# A nanobody interface on a bacterial plasmid stabilization protein

The site on this bacterial plasmid stabilization system protein posed a mixed chemical problem. A binder had to meet both a strand and a helical surface, where charged side chains, costly to strip of water, lay among nonpolar ones.

Target sequence: MRLDRTPHFLRAYNKAPKQIQAAFDKQVALLLENLHHPSLRAKKYGVAGDVWQARINDDWRFYFKIAGDVYRMEEIKKHPKK

Starting nanobody: QLQLVESGGGLVQPGGSLRLSCEASGFPVSTGITYWYRQAPGKQRELVAFINSNGQTYYADSVKGRFTISRDNAKNTVYLQMNSLRPEDTAIYYCVTLVFFGYTARQYWGKGTPVTVSS

Co-folded model of the target and the binder:
Amino acid sequence: MRLDRTPHFLRAYNKAPKQIQAAFDKQVALLLENLHHPSLRAKKYGVAGDVWQARINDDWRFYFKIAGDVYRMEEIKKHPKK
Amino acid sequence: QLQLVESGGGLVQPGGSLRLSCEASGFPVSTGITYWYRQAPGKQRELVAFINSNGQTYYADSVKGRFTISRDNAKNTVYLQMNSLRPEDTAIYYCVTLVFFGYTARQYWGKGTPVTVSS
Repeated sequence: MRLDRTPHFLRAYNKAPKQIQAAFDKQVALLLENLHHPSLRAKKYGVAGDVWQARINDDWRFYFKIAGDVYRMEEIKKHPKK
Repeated sequence: QLQLVESGGGLVQPGGSLRLSCEASGFPVSTGITYWYRQAPGKQRELVAFINSNGQTYYADSVKGRFTISRDNAKNTVYLQMNSLRPEDTAIYYCVTLVFFGYTARQYWGKGTPVTVSS
């Protein structure tokens, strides 16, 4: 699998705290090895089914699409708490 | 033309030290993310440590306090200093770099360097 990053994702990544950037870099390594790695908790997000959500930590998520052999990073943001 | 050449593996006694090197050619190591993985016989490959383009580091819990990853940009090389080695550290160690070409990234693997920790 290969990895793409959208311009929007890059902006969101660079605005995130440095520790979140490093935590994402760990999670993307896991994703490239196995989409179903338990730490990712990767799942389809929304109704259209084209977007995946995965965990960075308790507070942060990242979002991606799968197109052929490419994971396209779309978004990284803090997950609202209830 | 992108290559990673690992070195520094070998046989060492428990409590000993080794320094692994991953020399890159065809790209600056400072622009990518360099990971160290290891795989012991009969086990799944595991992430040991990484250093990203910002110089931030990560260590697996099993190696924290014993292993240190570093980067020498002048030599285009990433190092893994392994101290207080244990028999459980016995594995083939792989250098892996995620290299960015604009929006696209590719993962490049070294051939691996074997490390044996044994009396």

Each step mutated the best design so far, called the template. All structures and effects on binding came from computation rather than measurement. Residues are numbered sequentially along each chain, without an antibody scheme, and mutations always refer to the binder.

## The centre of the interface and the CDR3 strand

The first step changed tyrosine 35 to histidine, leucine 98 to alanine and phenylalanine 100 to aspartate. Tyr35 had hydrogen-bonded to the backbone of target Asp25 and touched Ala29, while Leu98 and Phe100 had met target Leu32 and Arg5, respectively. With these mutations present, the binder's predicted hold loosened greatly. No reliable pose emerged, possibly because too much nonpolar surface had been removed.

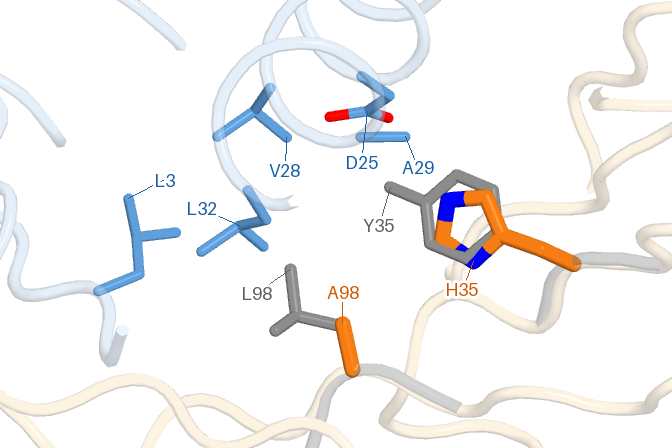
Tyrosine 35 to histidine and leucine 98 to alanine, overlaid on the earlier pose (old side chains gray, new orange), with target Leu3, Asp25, Ala29 and Leu32 in blue. Here and below, any dashes link polar atoms that lie close in one sampled model; a bond that most other predictions lack is treated as absent in the text.

The next step changed threonine 104 to isoleucine, alanine 105 to glycine and arginine 106 to glutamine. Thr104 had hydrogen-bonded to target Asp4, Ala105 had touched target Leu3 and paired with its backbone, and Arg106 had lacked a steady partner. The variant's computed affinity was higher, and it became the template. Ile104 lay against target Arg2 and Asp4, Gly105 kept the backbone bond, and Gln106 reached target Arg2. Binder Phe100 and Trp109 gained contacts with target Leu3 and Glu33, respectively. Broader packing and less positive charge near the target arginine may both have helped.

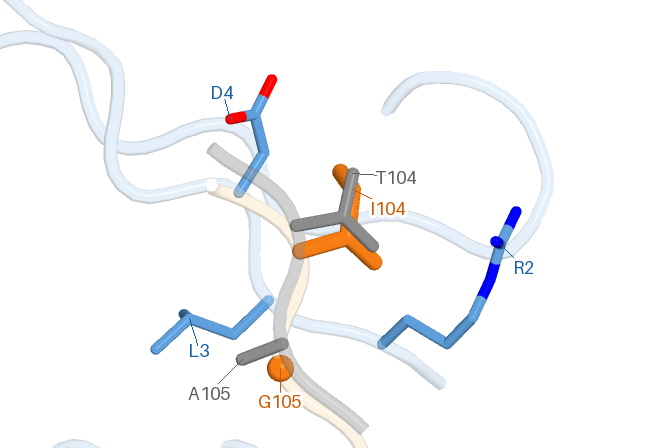
Threonine 104 to isoleucine and alanine 105 to glycine, with target Arg2, Leu3 and Asp4.

Tyrosine 58 to tryptophan and leucine 98 to glutamine replaced residues resting on target Lys26 and Leu32, respectively. The pair was predicted to be detrimental to binding. Trp58 kept its partner, but Gln98 only grazed target Leu3 and Leu32, and the binder lost its Tyr35 hydrogen bond and its packing on target Arg2. A polar amide probably suited the leucine patch poorly.

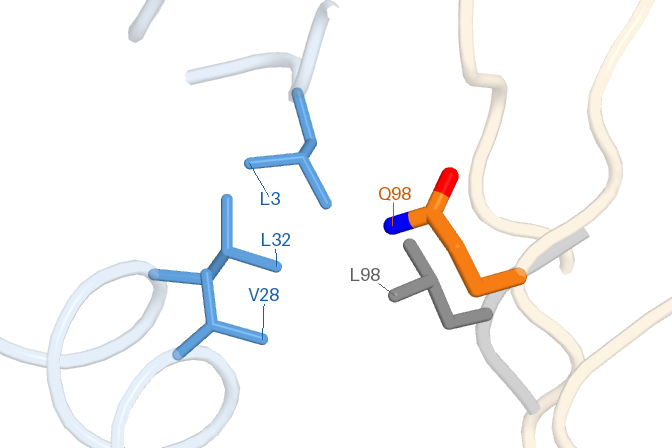
Leucine 98 to glutamine, with target Leu3, Val28 and Leu32.

## The tips of CDR2 and CDR3

Asparagine 54 to leucine accompanied tyrosine 103 to glutamine. Asn54 had brushed target Gln21, while Tyr103 had paired with the backbone of target Arg5 and packed against Arg5, Pro7 and Leu10. With both in place, the modelled hold tightened, and they were carried forward. Leu54 only skimmed target Tyr13 and Gln21. Gln103 gave up target Leu10 but kept the other contacts and added a hydrogen bond to Asp4, a plausible source of the gain.

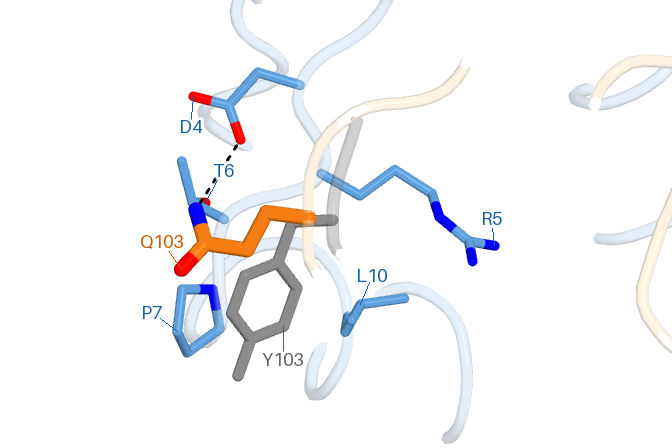
Tyrosine 103 to glutamine, with target Asp4, Arg5, Pro7 and Leu10.

Glutamine 56 to asparagine was then combined with glutamine 103 to tyrosine. Gln56 had hydrogen-bonded to target Gln21 and the Lys18 backbone and touched Ala22, while Gln103 had bonded to target Asp4. Predicted affinity fell below the template's. The shorter Asn56 scarcely reached its partners, and Tyr103 traded target Asp4 for Leu10, so lost hydrogen bonds at either position could have been responsible.

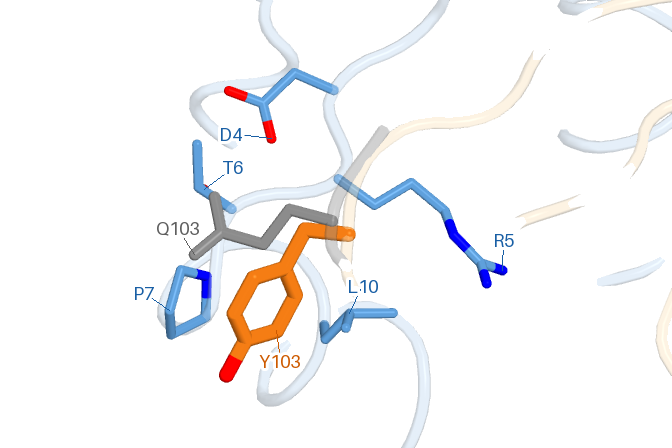
Glutamine 103 to tyrosine, with target Asp4, Arg5, Pro7 and Leu10.

## Side chains facing the helix and strand

Another step changed tyrosine 35 to lysine, leucine 98 to tyrosine and phenylalanine 100 to aspartate. Together, the old residues had contacted target Leu3, Arg5, Asp25, Ala29 and Leu32. The set was predicted to be severely detrimental. No dependable pose was found, though new charges beside nonpolar surface were a likely liability.

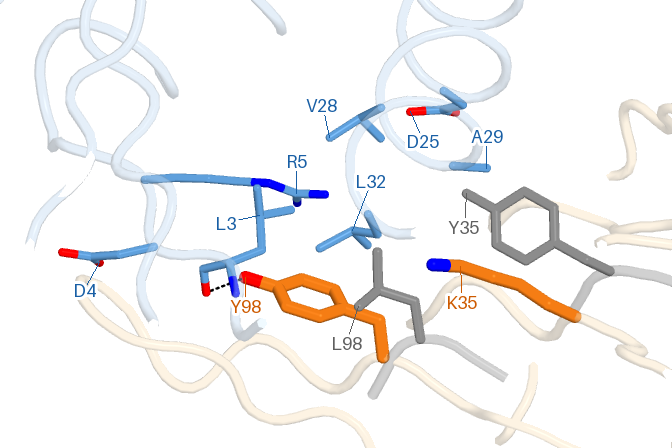
Leucine 98 to tyrosine and tyrosine 35 to lysine, with target Leu3, Asp25, Ala29 and Leu32.

Glycine 32 to alanine came with glutamine 107 to leucine. Binder Gly32 had made no steady contact, whereas Gln107 had leaned on target Leu32. Given these mutations, the hold was expected to tighten, and the variant became the template. Ala32 still had no partner, and Leu107 met the same target leucine. A better nonpolar match was possible, but the unchanged contacts did not establish a cause.

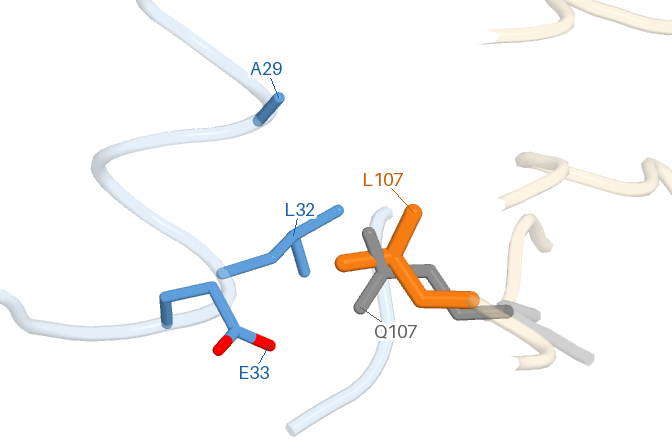
Glutamine 107 to leucine, with target Ala29, Leu32 and Glu33.

Phenylalanine 100 to leucine and isoleucine 104 to leucine followed. Phe100 had covered target Leu3 and Arg5, and Ile104 target Arg2 and Asp4. This variant's computed affinity was lower. Leu100 retained only target Arg5 and Leu104 only target Asp4, although binder Leu98 picked up Leu3. Shape apparently mattered here as well as hydrophobicity.

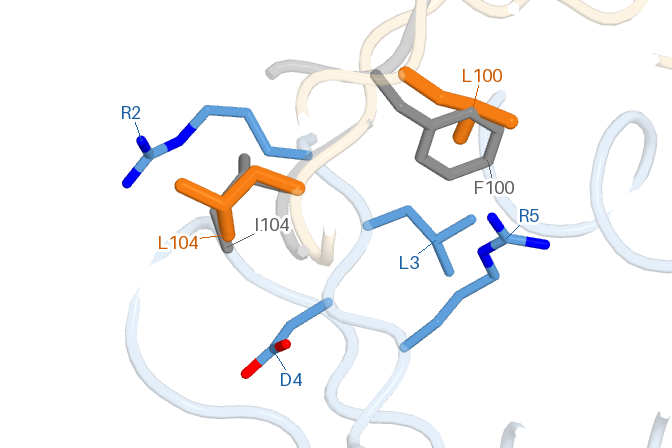
Isoleucine 104 to leucine and phenylalanine 100 to leucine, with target Arg2 through Arg5.

Phenylalanine 50 to proline was paired with leucine 98 to asparagine. Phe50 had spanned target Ala22, Asp25 and Lys26, and Leu98 had met target Leu32. The mutations were predicted to harm binding greatly. Pro50 reached only target Lys26, Asn98 hardly touched the target leucines, and several outlying contacts disappeared. Both positions lost packing, and proline may also have distorted the binder's strand.

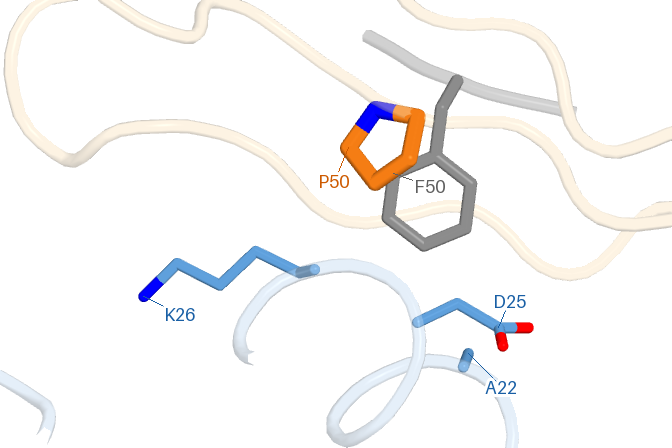
Phenylalanine 50 to proline, with target Ala22, Asp25 and Lys26.

## The backbone pairing and its neighbours

The following step changed isoleucine 33 to valine, tyrosine 58 to phenylalanine and glycine 105 to proline. Their respective target partners had been Asp25, Lys26 and the Leu3 backbone. With all three present, the predicted hold loosened sharply. No trustworthy pose remained to explain this, but proline lacks an amide hydrogen and could have disrupted the strand pairing.

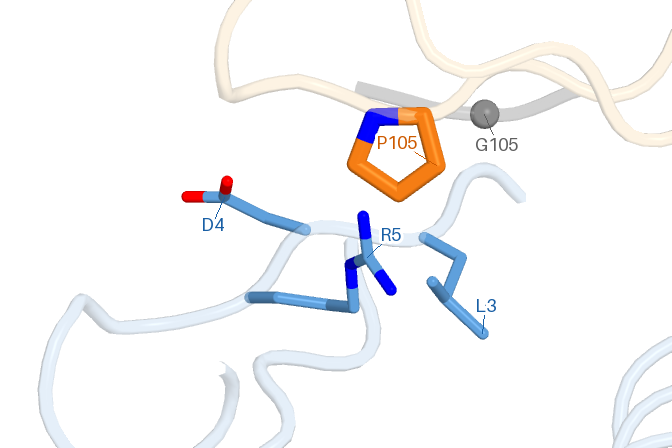
Glycine 105 to proline, with target Leu3, Asp4 and Arg5.

Tyrosine 35 to threonine and glycine 105 to glutamate altered residues that had bonded to the target backbone at Asp25 and Leu3, respectively. Modelled affinity was far below the template's, and the binder could not be placed with confidence. Threonine was perhaps too short to replace tyrosine, and glutamate ill suited to a neighbouring leucine.

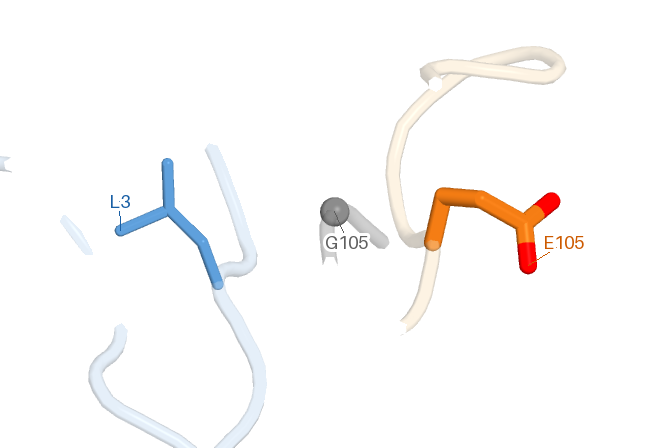
Glycine 105 to glutamate, with target Leu3.

Glutamine 103 to tyrosine was tried again, now with isoleucine 104 to serine. Gln103 had bonded to target Asp4 and Arg5, and Ile104 had covered target Arg2 and Asp4. The combination was predicted to impair binding. Tyr103 kept the backbone pairing and met target Pro7 and Leu10, while Ser104 took over hydrogen bonding to target Asp4. That bond seemingly could not replace what glutamine and isoleucine had supplied.

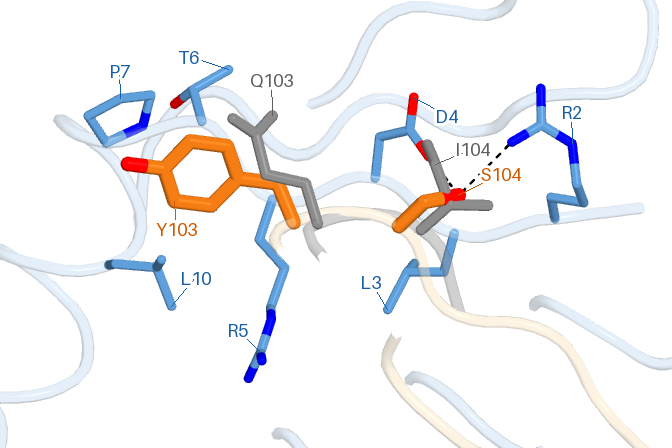
Glutamine 103 to tyrosine and isoleucine 104 to serine, with target Arg2, Asp4, Arg5, Pro7 and Leu10.

## CDR2 and the length of CDR3

Leucine 54 to threonine was combined with tyrosine 58 to tryptophan. Leu54 had skimmed target Tyr13 and Gln21, and Tyr58 had rested on target Lys26. The computed hold stayed about the same, and the template was retained. Thr54 had no steady partner and Trp58 still met the lysine, suggesting that both positions were tolerant.

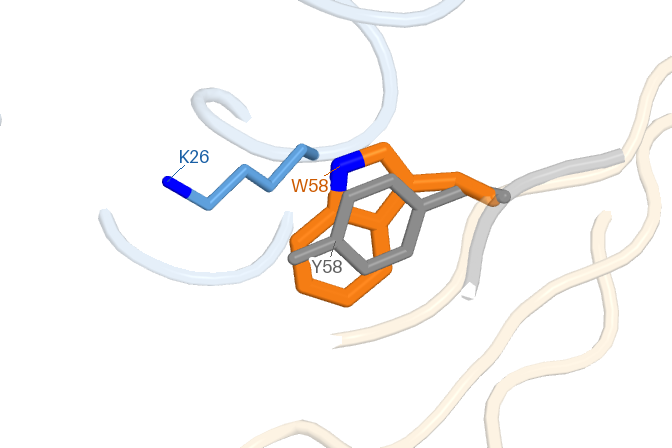
Tyrosine 58 to tryptophan, with target Lys26.

Next came asparagine 52 to aspartate, phenylalanine 100 to tyrosine and leucine 107 to glycine. Asn52 had hydrogen-bonded to target Asp25, Phe100 had covered target Leu3 and Arg5, and Leu107 had touched target Leu32. Predicted affinity was far lower, with no credible pose. Repulsion between aspartates, a buried hydroxyl or a more flexible backbone could each have contributed.

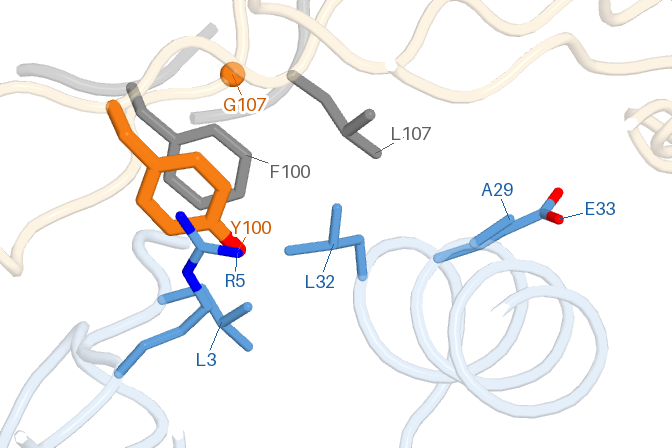
Phenylalanine 100 to tyrosine and leucine 107 to glycine, with target Leu3, Arg5 and Leu32.

Glutamine 103 to arginine, isoleucine 104 to serine and glycine 105 to alanine changed the segment lying along target Arg2 through Arg5. Together they were predicted to be detrimental. The backbone pairing survived, but Arg103 made no bond to target Asp4, Ser104 made only glancing contact, and binder Leu98 and Phe100 left target Leu32 and Leu3. Pairing alone was apparently insufficient.

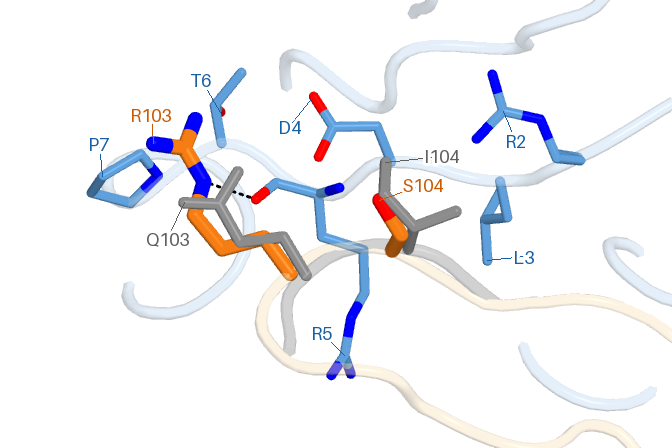
Glutamine 103 to arginine and isoleucine 104 to serine, with target Arg2 through Pro7.

Tyrosine 58 to glutamate and leucine 107 to asparagine replaced partners of target Lys26 and Leu32, respectively. With both present, the predicted hold was little changed, and the template stood. Glu58 touched target Ala22 without forming a salt bridge to Lys26, and Asn107 only brushed target Leu32. Neither original contact seemed essential, unless opposing effects had cancelled.

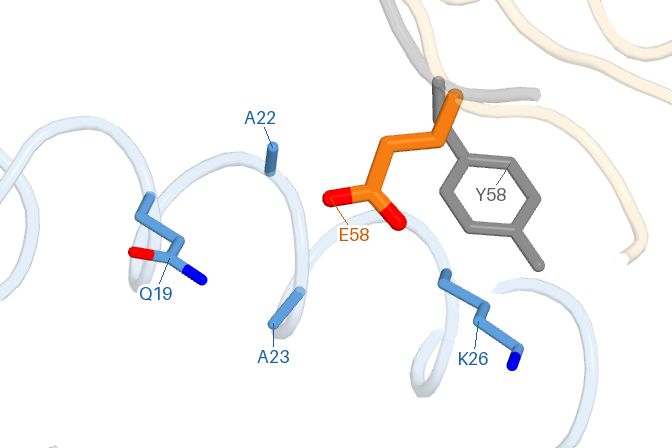
Tyrosine 58 to glutamate, with target Ala22 and Lys26.

## The assembled interface

The best design carried Ala32, Leu54, Gln103, Ile104, Gly105, Gln106 and Leu107. It was predicted to bind far better than the starting nanobody, with a confidently modelled interface.

Final sequence: QLQLVESGGGLVQPGGSLRLSCEASGFPVSTAITYWYRQAPGKQRELVAFINSLGQTYYADSVKGRFTISRDNAKNTVYLQMNSLRPEDTAIYYCVTLVFFGQIGQLYWGKGTPVTVSS

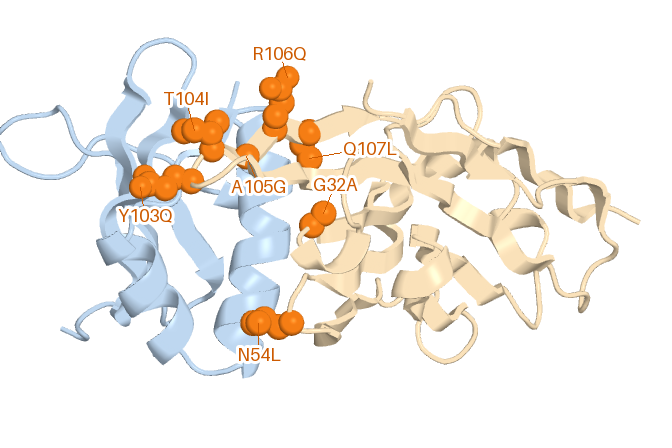
The final complex, with the target pale blue, the binder pale orange and side chains differing from the start as orange spheres.

Because mutations always came in groups, preferences at single positions remained inferences. Along the target strand, the predictions favored backbone pairing through binder positions 103 and 105, with a glutamine at 103 bonding to target Asp4 and a small residue at 105. They also favored isoleucine at 104 across target Arg2 and Asp4, phenylalanine at 100 across target Leu3 and Arg5, and perhaps a neutral residue at 106.

Against the helix, they favored keeping the binder's aromatic Tyr35 and Phe50, aliphatic Leu98, and hydrogen-bonding amides Asn52 and Gln56. Binder Arg45 formed a salt bridge with target Glu33 but was never varied. Positions 54 and 58, and less certainly 107, allowed some latitude. The predictions disfavored designs that shrank the central packing residues or made them polar or charged, placed an acid beside target Asp25 or Leu3, or put proline at binder position 50 or 105.